# Fitting a minibinder to a bacterial nucleoid-associated protein

The helices at this site mix leucines and methionines, which favor burial, with glutamines, whose amides need hydrogen bonds from water or a partner. A binder has to accommodate both chemistries. The target is the nucleoid-associated protein DWQ01_14125 from a Planctomycetota bacterium, and a 73-residue minibinder faces it with helices 2 and 3.

Target sequence: MAGSLGDLGGLLRQAQKMQRQVAELQEELNQRTFEGSAGGGAVTAKVSGARQILEIKIQPEVVNPEEVDLLEDLVSGAVREALRKAEESTQAEMQKVTGGMGLPGLM

Starting binder: SEADRLAAQGREVLRQIRAAKGDPARQQRLVDEFARIMRRYAAEIPKARSFDETQRLLNEFIRQFQTLEEILA

A model of the two together, with the target as the first chain:
Amino acid sequence: MAGSLGDLGGLLRQAQKMQRQVAELQEELNQRTFEGSAGGGAVTAKVSGARQILEIKIQPEVVNPEEVDLLEDLVSGAVREALRKAEESTQAEMQKVTGGMGLPGLM
Amino acid sequence: SEADRLAAQGREVLRQIRAAKGDPARQQRLVDEFARIMRRYAAEIPKARSFDETQRLLNEFIRQFQTLEEILA
Repeated sequence: MAGSLGDLGGLLRQAQKMQRQVAELQEELNQRTFEGSAGGGAVTAKVSGARQILEIKIQPEVVNPEEVDLLEDLVSGAVREALRKAEESTQAEMQKVTGGMGLPGLM
Repeated sequence: SEADRLAAQGREVLRQIRAAKGDPARQQRLVDEFARIMRRYAAEIPKARSFDETQRLLNEFIRQFQTLEEILA
């Protein structure tokens, strides 16, 4: 019955509201930071909700020319964890706006 | 993508609704089909993995409904 002409007008307004809600969420998440670490804190990374890398901090004691592979692994691990947290938070927040809220797919 | 395929189907049905001017029974059946397609399209929106893709899908959803309103005005 969502196909009735009157129901279509209601769906349009609901979709326009959701469009604003998604834009507001994107702005909020762009300002939020997420942190990851590796090596017990030897390397830490901060990223934004827009998946921008904001900061990488490396403790000097893990900077060793004879163990460059270890440093690469620590940096990759810290950044990957930060990005995973950002992705998980983004998906959870988007589901709250788009999933299960009376979109036509639930009617 | 599935959303893009459904959007193309919706646009085709809108064209058919416009062409069915003067045939109310056919036009009503086509509006019902359009609504069914848009419900399936809406189910694709939560599957988008970025804000840009989500906004793109929402813009197209809104545009097609606005086009329908223009056709039926």

All structures and binding outcomes here are computed, not measured. Each step mutates the binder, starting from the best design so far, and is judged against that design. Mutations carry forward only where stated.

## 1. R39F

R39, on binder helix 2, has no lasting contact with the target. What does phenylalanine do in its place?

Prediction: R39F is predicted to stabilize the complex and is kept. The ring meets target D7, L11 and M107. Binder V31 and M38 also gain contacts, while binder R49 loses its salt bridge to target E87. The benefit could come from adding nonpolar surface or from removing the arginine.

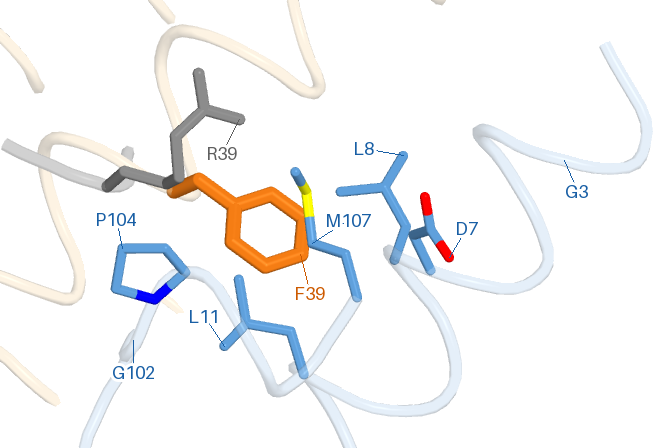
R39F, with the old side chain in gray, the new one in orange and target residues, including D7, L11 and M107, in blue. Here and below, any dashes link polar atoms that lie close in one sampled model; the text counts only contacts that most of the models share.

## 2. Q28V and F51A

Binder Q28 hydrogen-bonds to the backbone of target M1. F51, on helix 3, lies among target V22, L25, Q26, L29, T90 and M94. What follows when they become valine and alanine?

Prediction: The pair is predicted to destabilize the complex severely. V28 still touches target M1, without the hydrogen bond, and A51 reaches only target Q26. Losing a ring that bridges two target helices is the likelier cause, though neither mutation is tested alone.

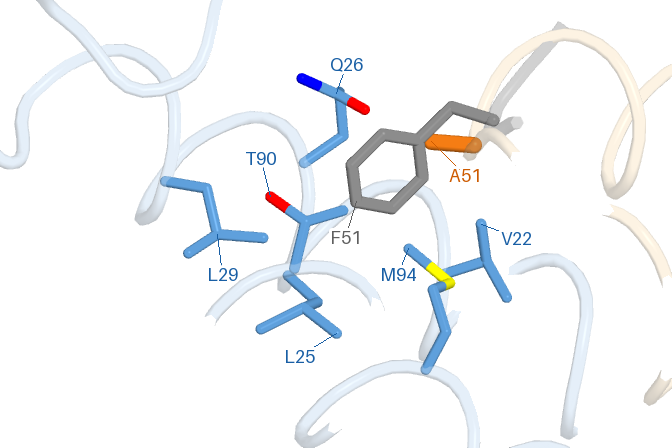
F51A among target V22, L25, Q26, L29, T90 and M94.

## 3. I45V

I45, on binder helix 2, rests against target M101. Does trimming it by one carbon matter?

Prediction: Computed stability is about the same, so I45 stays. Valine touches target T98 as well as M101, which suggests that either branched side chain fits.

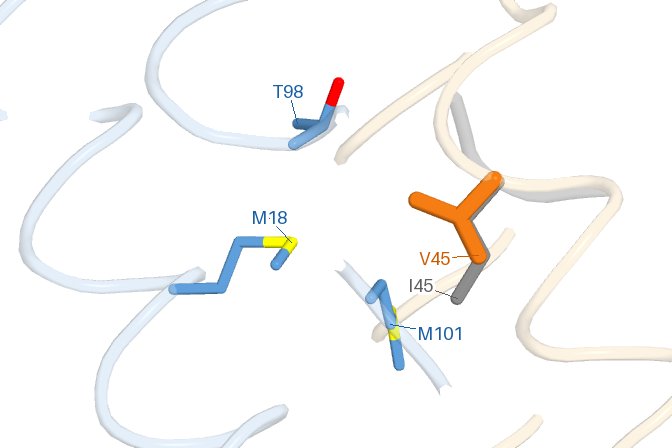
I45V beside target M18, T98 and M101.

## 4. F61W

Binder F61, on helix 3, contacts target L11, A15 and M101. How does the larger tryptophan fare?

Prediction: It is predicted to destabilize the complex. W61 has the same partners, but binder V31, M38 and F39 lose contact with target L5, L8 and D7, respectively. The added bulk may nudge helix 2 away.

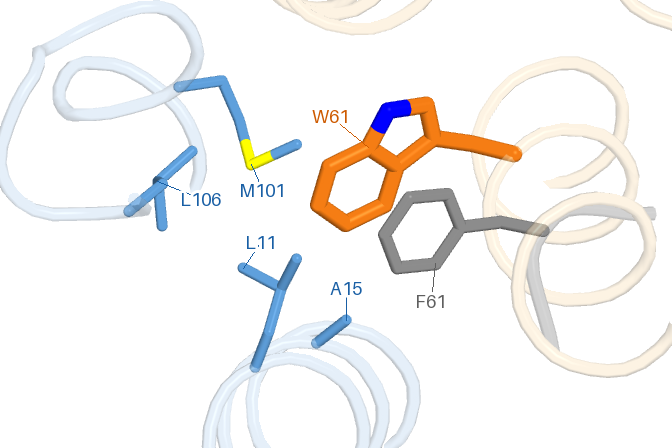
F61W near target L11, A15 and M101.

## 5. D32L

On helix 2, binder D32 hydrogen-bonds to target S4. What is the effect of leucine, similar in shape but nonpolar?

Prediction: A less stable complex is expected. L32 only grazes target G3, and binder Q28 loses its hydrogen bond to target M1. Leucine cannot bond with a serine hydroxyl, which probably explains the cost.

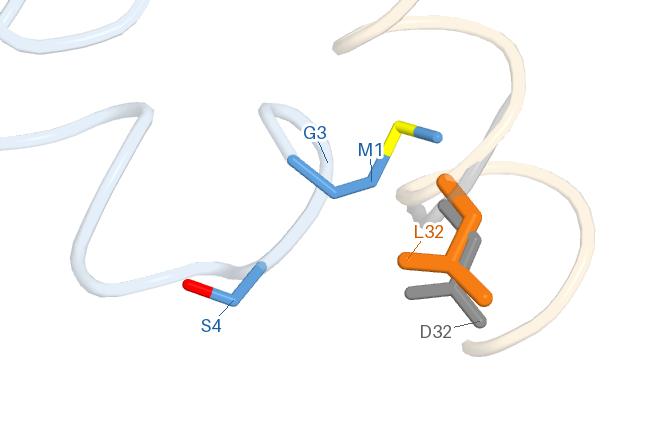
D32L beside target M1, G3 and S4.

## 6. I45V and T54V

Binder I45 touches target M101, and T54, on helix 3, touches target V22. What happens with valine at both positions?

Prediction: Together they are predicted to stabilize the complex, and both carry forward. Each valine keeps the old partner and adds target T98. Since I45V alone is neutral, T54V probably supplies the gain: swapping a hydroxyl for a methyl preserves the shape and may better suit these largely nonpolar surroundings.

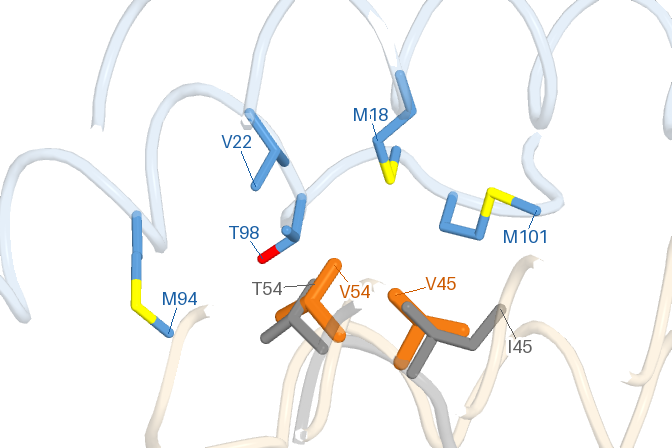
T54V and I45V with target V22, T98 and M101.

## 7. F34I and V45S

On binder helix 2, F34 leans on target L8, and V45 on target T98 and M101. How do isoleucine and serine compare?

Prediction: Strong destabilization is predicted. I34 has no lasting target contact, and S45 merely brushes target M18, T98 and M101. Nonpolar packing seems to weaken at both places, and their shares of the loss cannot be separated.

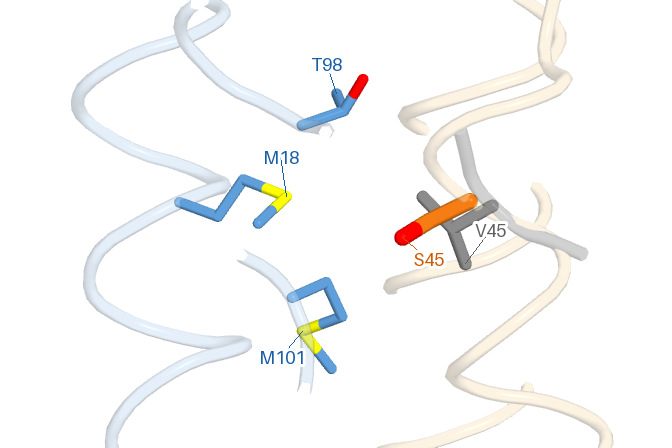
V45S near target M18, T98 and M101.

## 8. F61I and F65V

Binder F61 now contacts target L11, L12 and A15, while F65, a turn along helix 3, contacts target L8, G9 and L12. What if both rings become smaller, branched side chains?

Prediction: The double mutation is predicted to stabilize the complex and joins the best design so far. I61 retains target L11, and V65 retains target L8 and L12. Binder Q55 gains a hydrogen bond to target Q19, and binder Q66 reaches target L12. Less bulk may let the helix settle more comfortably, but the credit belongs to the pair.

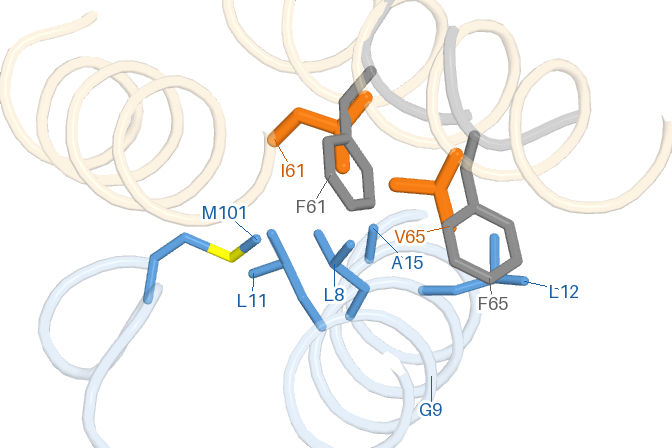
F61I and F65V facing target L8, L11, L12 and A15.

## 9. F51V and Q55I

Binder F51 spans two target helices, while Q55 hydrogen-bonds to target Q19 and touches target V22. What comes of valine at 51 and isoleucine at 55?

Prediction: These mutations are predicted to destabilize the complex. V51 holds only target Q26 and M94, and I55 keeps target V22 without the hydrogen bonds. As with alanine in step 2, position 51 may be underfilled, although Q55I could contribute.

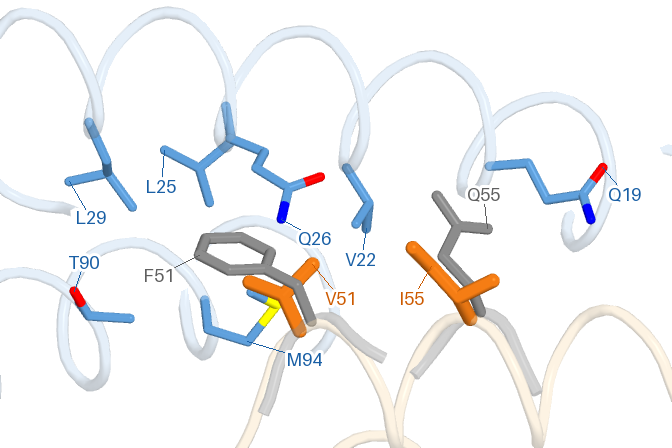
F51V and Q55I with target Q19, V22, Q26 and M94.

## 10. P46T and Q55Y

Binder P46, late in helix 2, sits against target T98, G99 and M101, and Q55 bonds to target Q19. Where do threonine and tyrosine leave the design?

Prediction: Modelled stability is essentially unchanged. T46 touches only target G99, while Y55 lies against target V22 and A23 and hydrogen-bonds to target Q26. The new interactions may offset the lost ones.

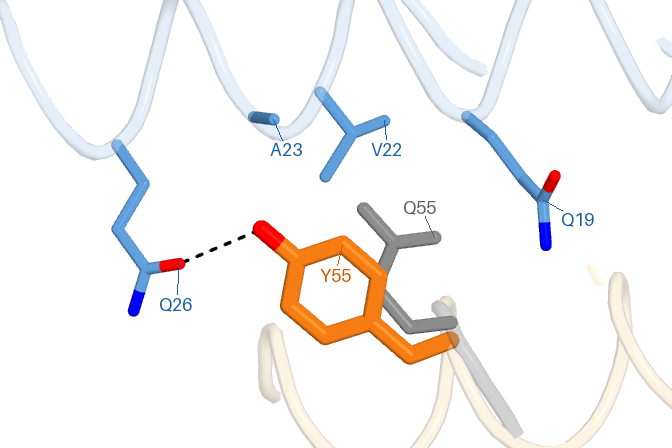
Q55Y beside target Q19, V22, A23 and Q26.

## 11. P24W

P24, early in binder helix 2, just skims target M1. What does a tryptophan do here?

Prediction: It is predicted to leave stability about where it was. W24 makes fuller contact with target M1, but a chain end is often mobile, so covering it may be worth little.

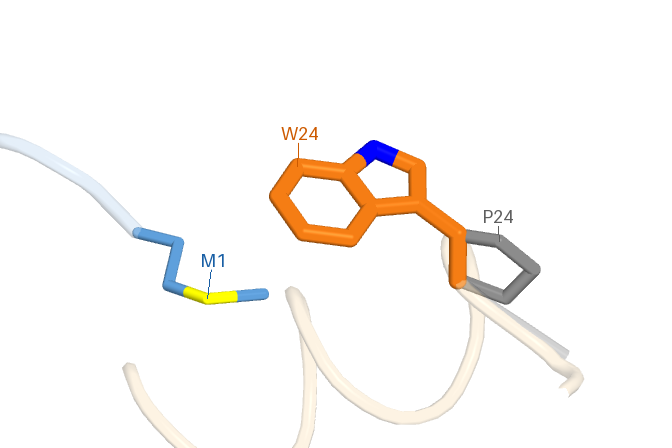
P24W next to target M1.

## 12. V54N and L72W

Binder V54 sits between target V22 and T98, and L72, at the end of helix 3, touches target L5. How does the complex respond to asparagine and tryptophan?

Prediction: It is predicted to lose stability. N54 contacts target V22 and M94, and W72 adds target M1, but binder Q55 loses its hold on target Q19 and V22. A polar amide at 54 may fit poorly and disturb its neighbor, though L72W is not ruled out.

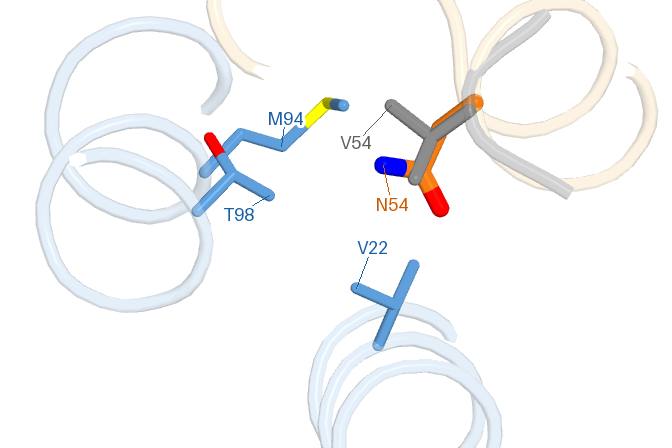
V54N among target V22, M94 and T98.

## 13. A42E and R49M

Binder A42, on helix 2, touches target L11 and M101. R49, in the following loop, makes a backbone hydrogen bond with target Q91. What do glutamate and methionine change?

Prediction: The combination is expected to destabilize the complex. M49 preserves the backbone bond, and E42 keeps alanine's partners while adding target G102. Placing a charge against nonpolar side chains is a plausible cost, but A42E is not tested alone.

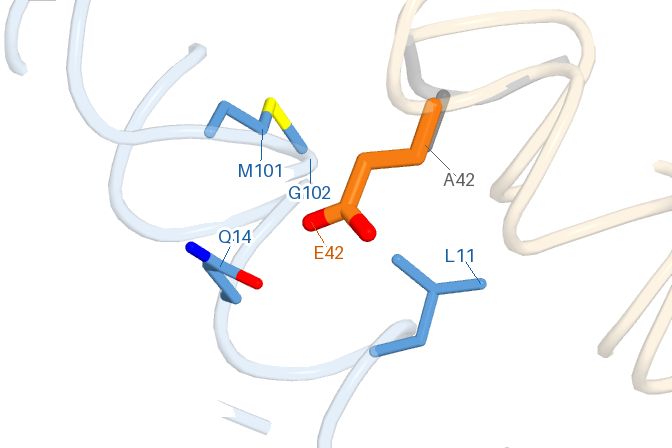
A42E near target L11, Q14, M101 and G102.

## 14. M38I and Q55N

Binder M38, on helix 2, contacts target L8, and Q55 engages target Q19 and V22. Do a branched side chain and a shorter amide shift the balance?

Prediction: No clear change in stability is predicted. I38 switches to target L11, while N55 loses the hydrogen bonds and scarcely reaches target V22. Those bonds may add little, unless M38I compensates.

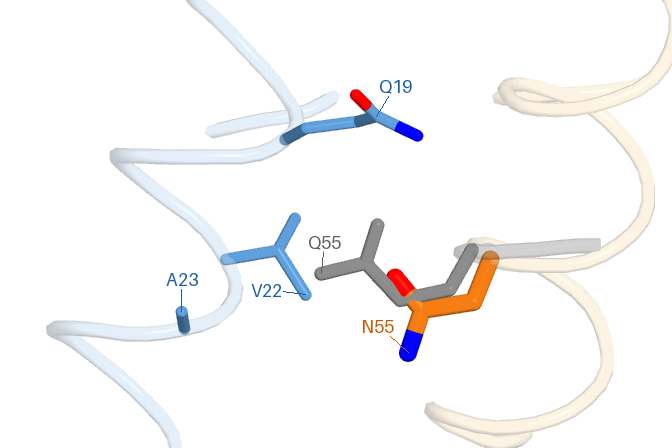
Q55N with target Q19, V22 and A23.

## 15. R49T and V54Y

Binder R49 has its backbone bond with target Q91, and V54 touches target V22 and T98. What results from threonine and tyrosine?

Prediction: The pair is predicted to destabilize the complex greatly. T49 keeps the bond, and Y54 reaches target M18, V22, M94, V97 and T98. However, binder A42 loses target M101, and binder V45 and P46 lose target T98. The ring may wedge helix 2 away from the target, though R49T could share the blame.

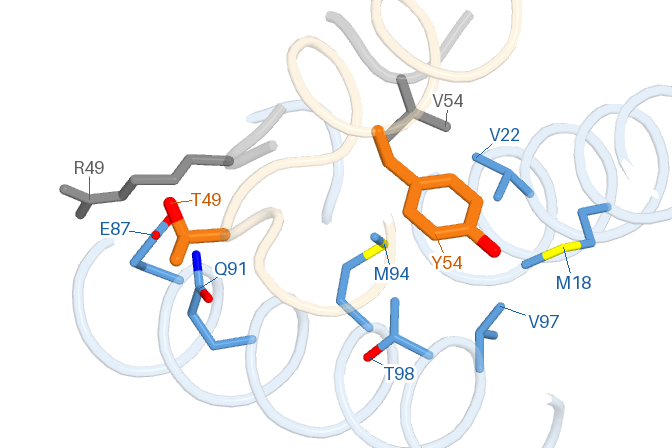
V54Y and R49T with target M18, V22, Q91, M94, V97 and T98.

## 16. D32L and L58F

Binder D32 bonds to target S4, while L58, on helix 3, nestles among target A15, M18, Q19 and M101. How do leucine at 32 and phenylalanine at 58 perform together?

Prediction: The modelled complex is destabilized. L32 loses the hydrogen bond, and F58 keeps the same partners. D32L is unfavorable alone and could explain the result, leaving the effect of L58F uncertain.

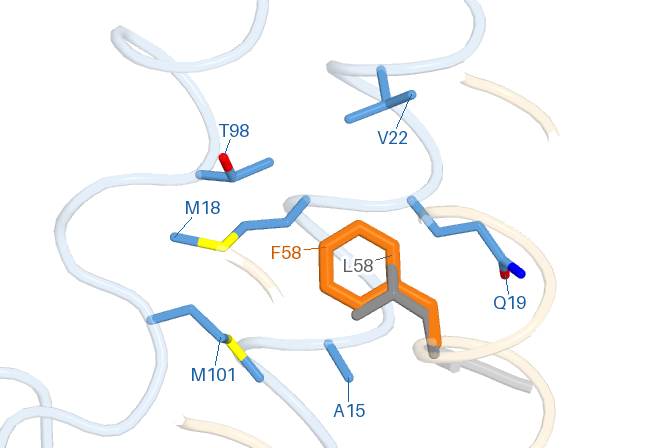
L58F among target A15, M18, Q19 and M101.

## 17. F39E and Q55R

Binder F39 lies against target D7, L11 and G102, and Q55 bonds to target Q19. What happens when both become charged?

Prediction: Stability is predicted to hold roughly level, and neither mutation is kept. E39 makes no lasting contact, while R55 hydrogen-bonds to target Q26. That bond may offset the lost ring, or step 1 may owe more to removing arginine than to adding phenylalanine. The contacts do not settle this.

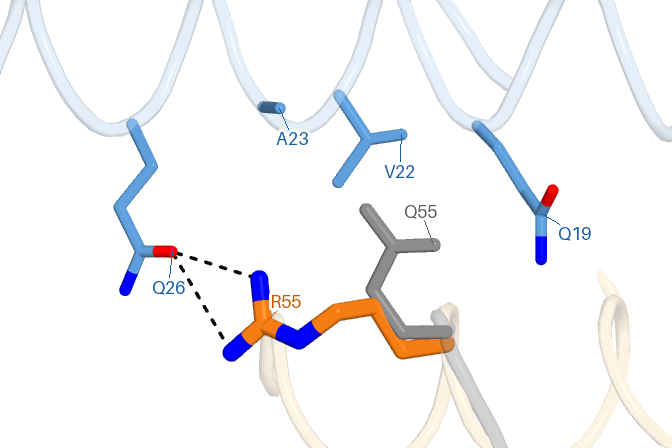
Q55R beside target Q19, V22, A23 and Q26.

## What this target wants from a binder

The best design overall carries R39F, I45V, T54V, F61I and F65V, and is predicted to form a far more stable complex than the starting binder.

Final binder: SEADRLAAQGREVLRQIRAAKGDPARQQRLVDEFARIMFRYAAEVPKARSFDEVQRLLNEIIRQVQTLEEILA

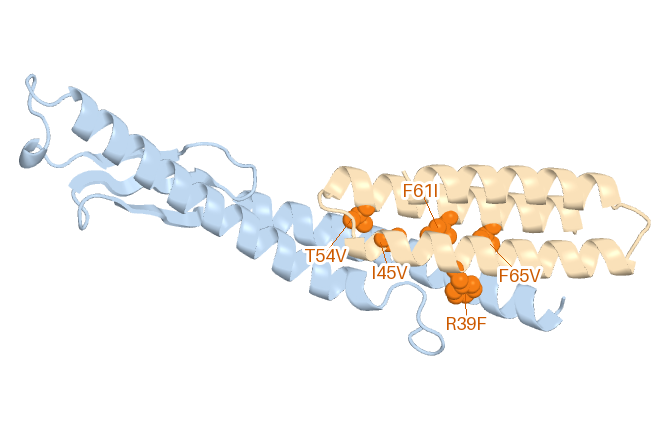
The final complex, with the target in pale blue, the binder in pale orange and side chains that differ from the start as orange spheres.

The predictions favor a mostly nonpolar face with carefully sized side chains. On binder helix 3, that means a large ring at 51 to bridge the target helices, a compact valine at 54, and the smaller I61 and V65 together against target L8, L11 and L12. Binder L58 and I62 cover the stretch between. On helix 2, the favored pattern has F34 against target L8, a small A42, valine or isoleucine at 45, and D32 as a polar partner for target S4.

Binder positions 24 and 55 appear more forgiving, and 39 may not strictly need a ring. The predictions disfavor tryptophan at 61 and leucine at 32. On the weaker evidence of paired mutations, they also argue against shrinking 51, placing asparagine or tyrosine at 54, charging 42, or combining isoleucine at 34 with serine at 45.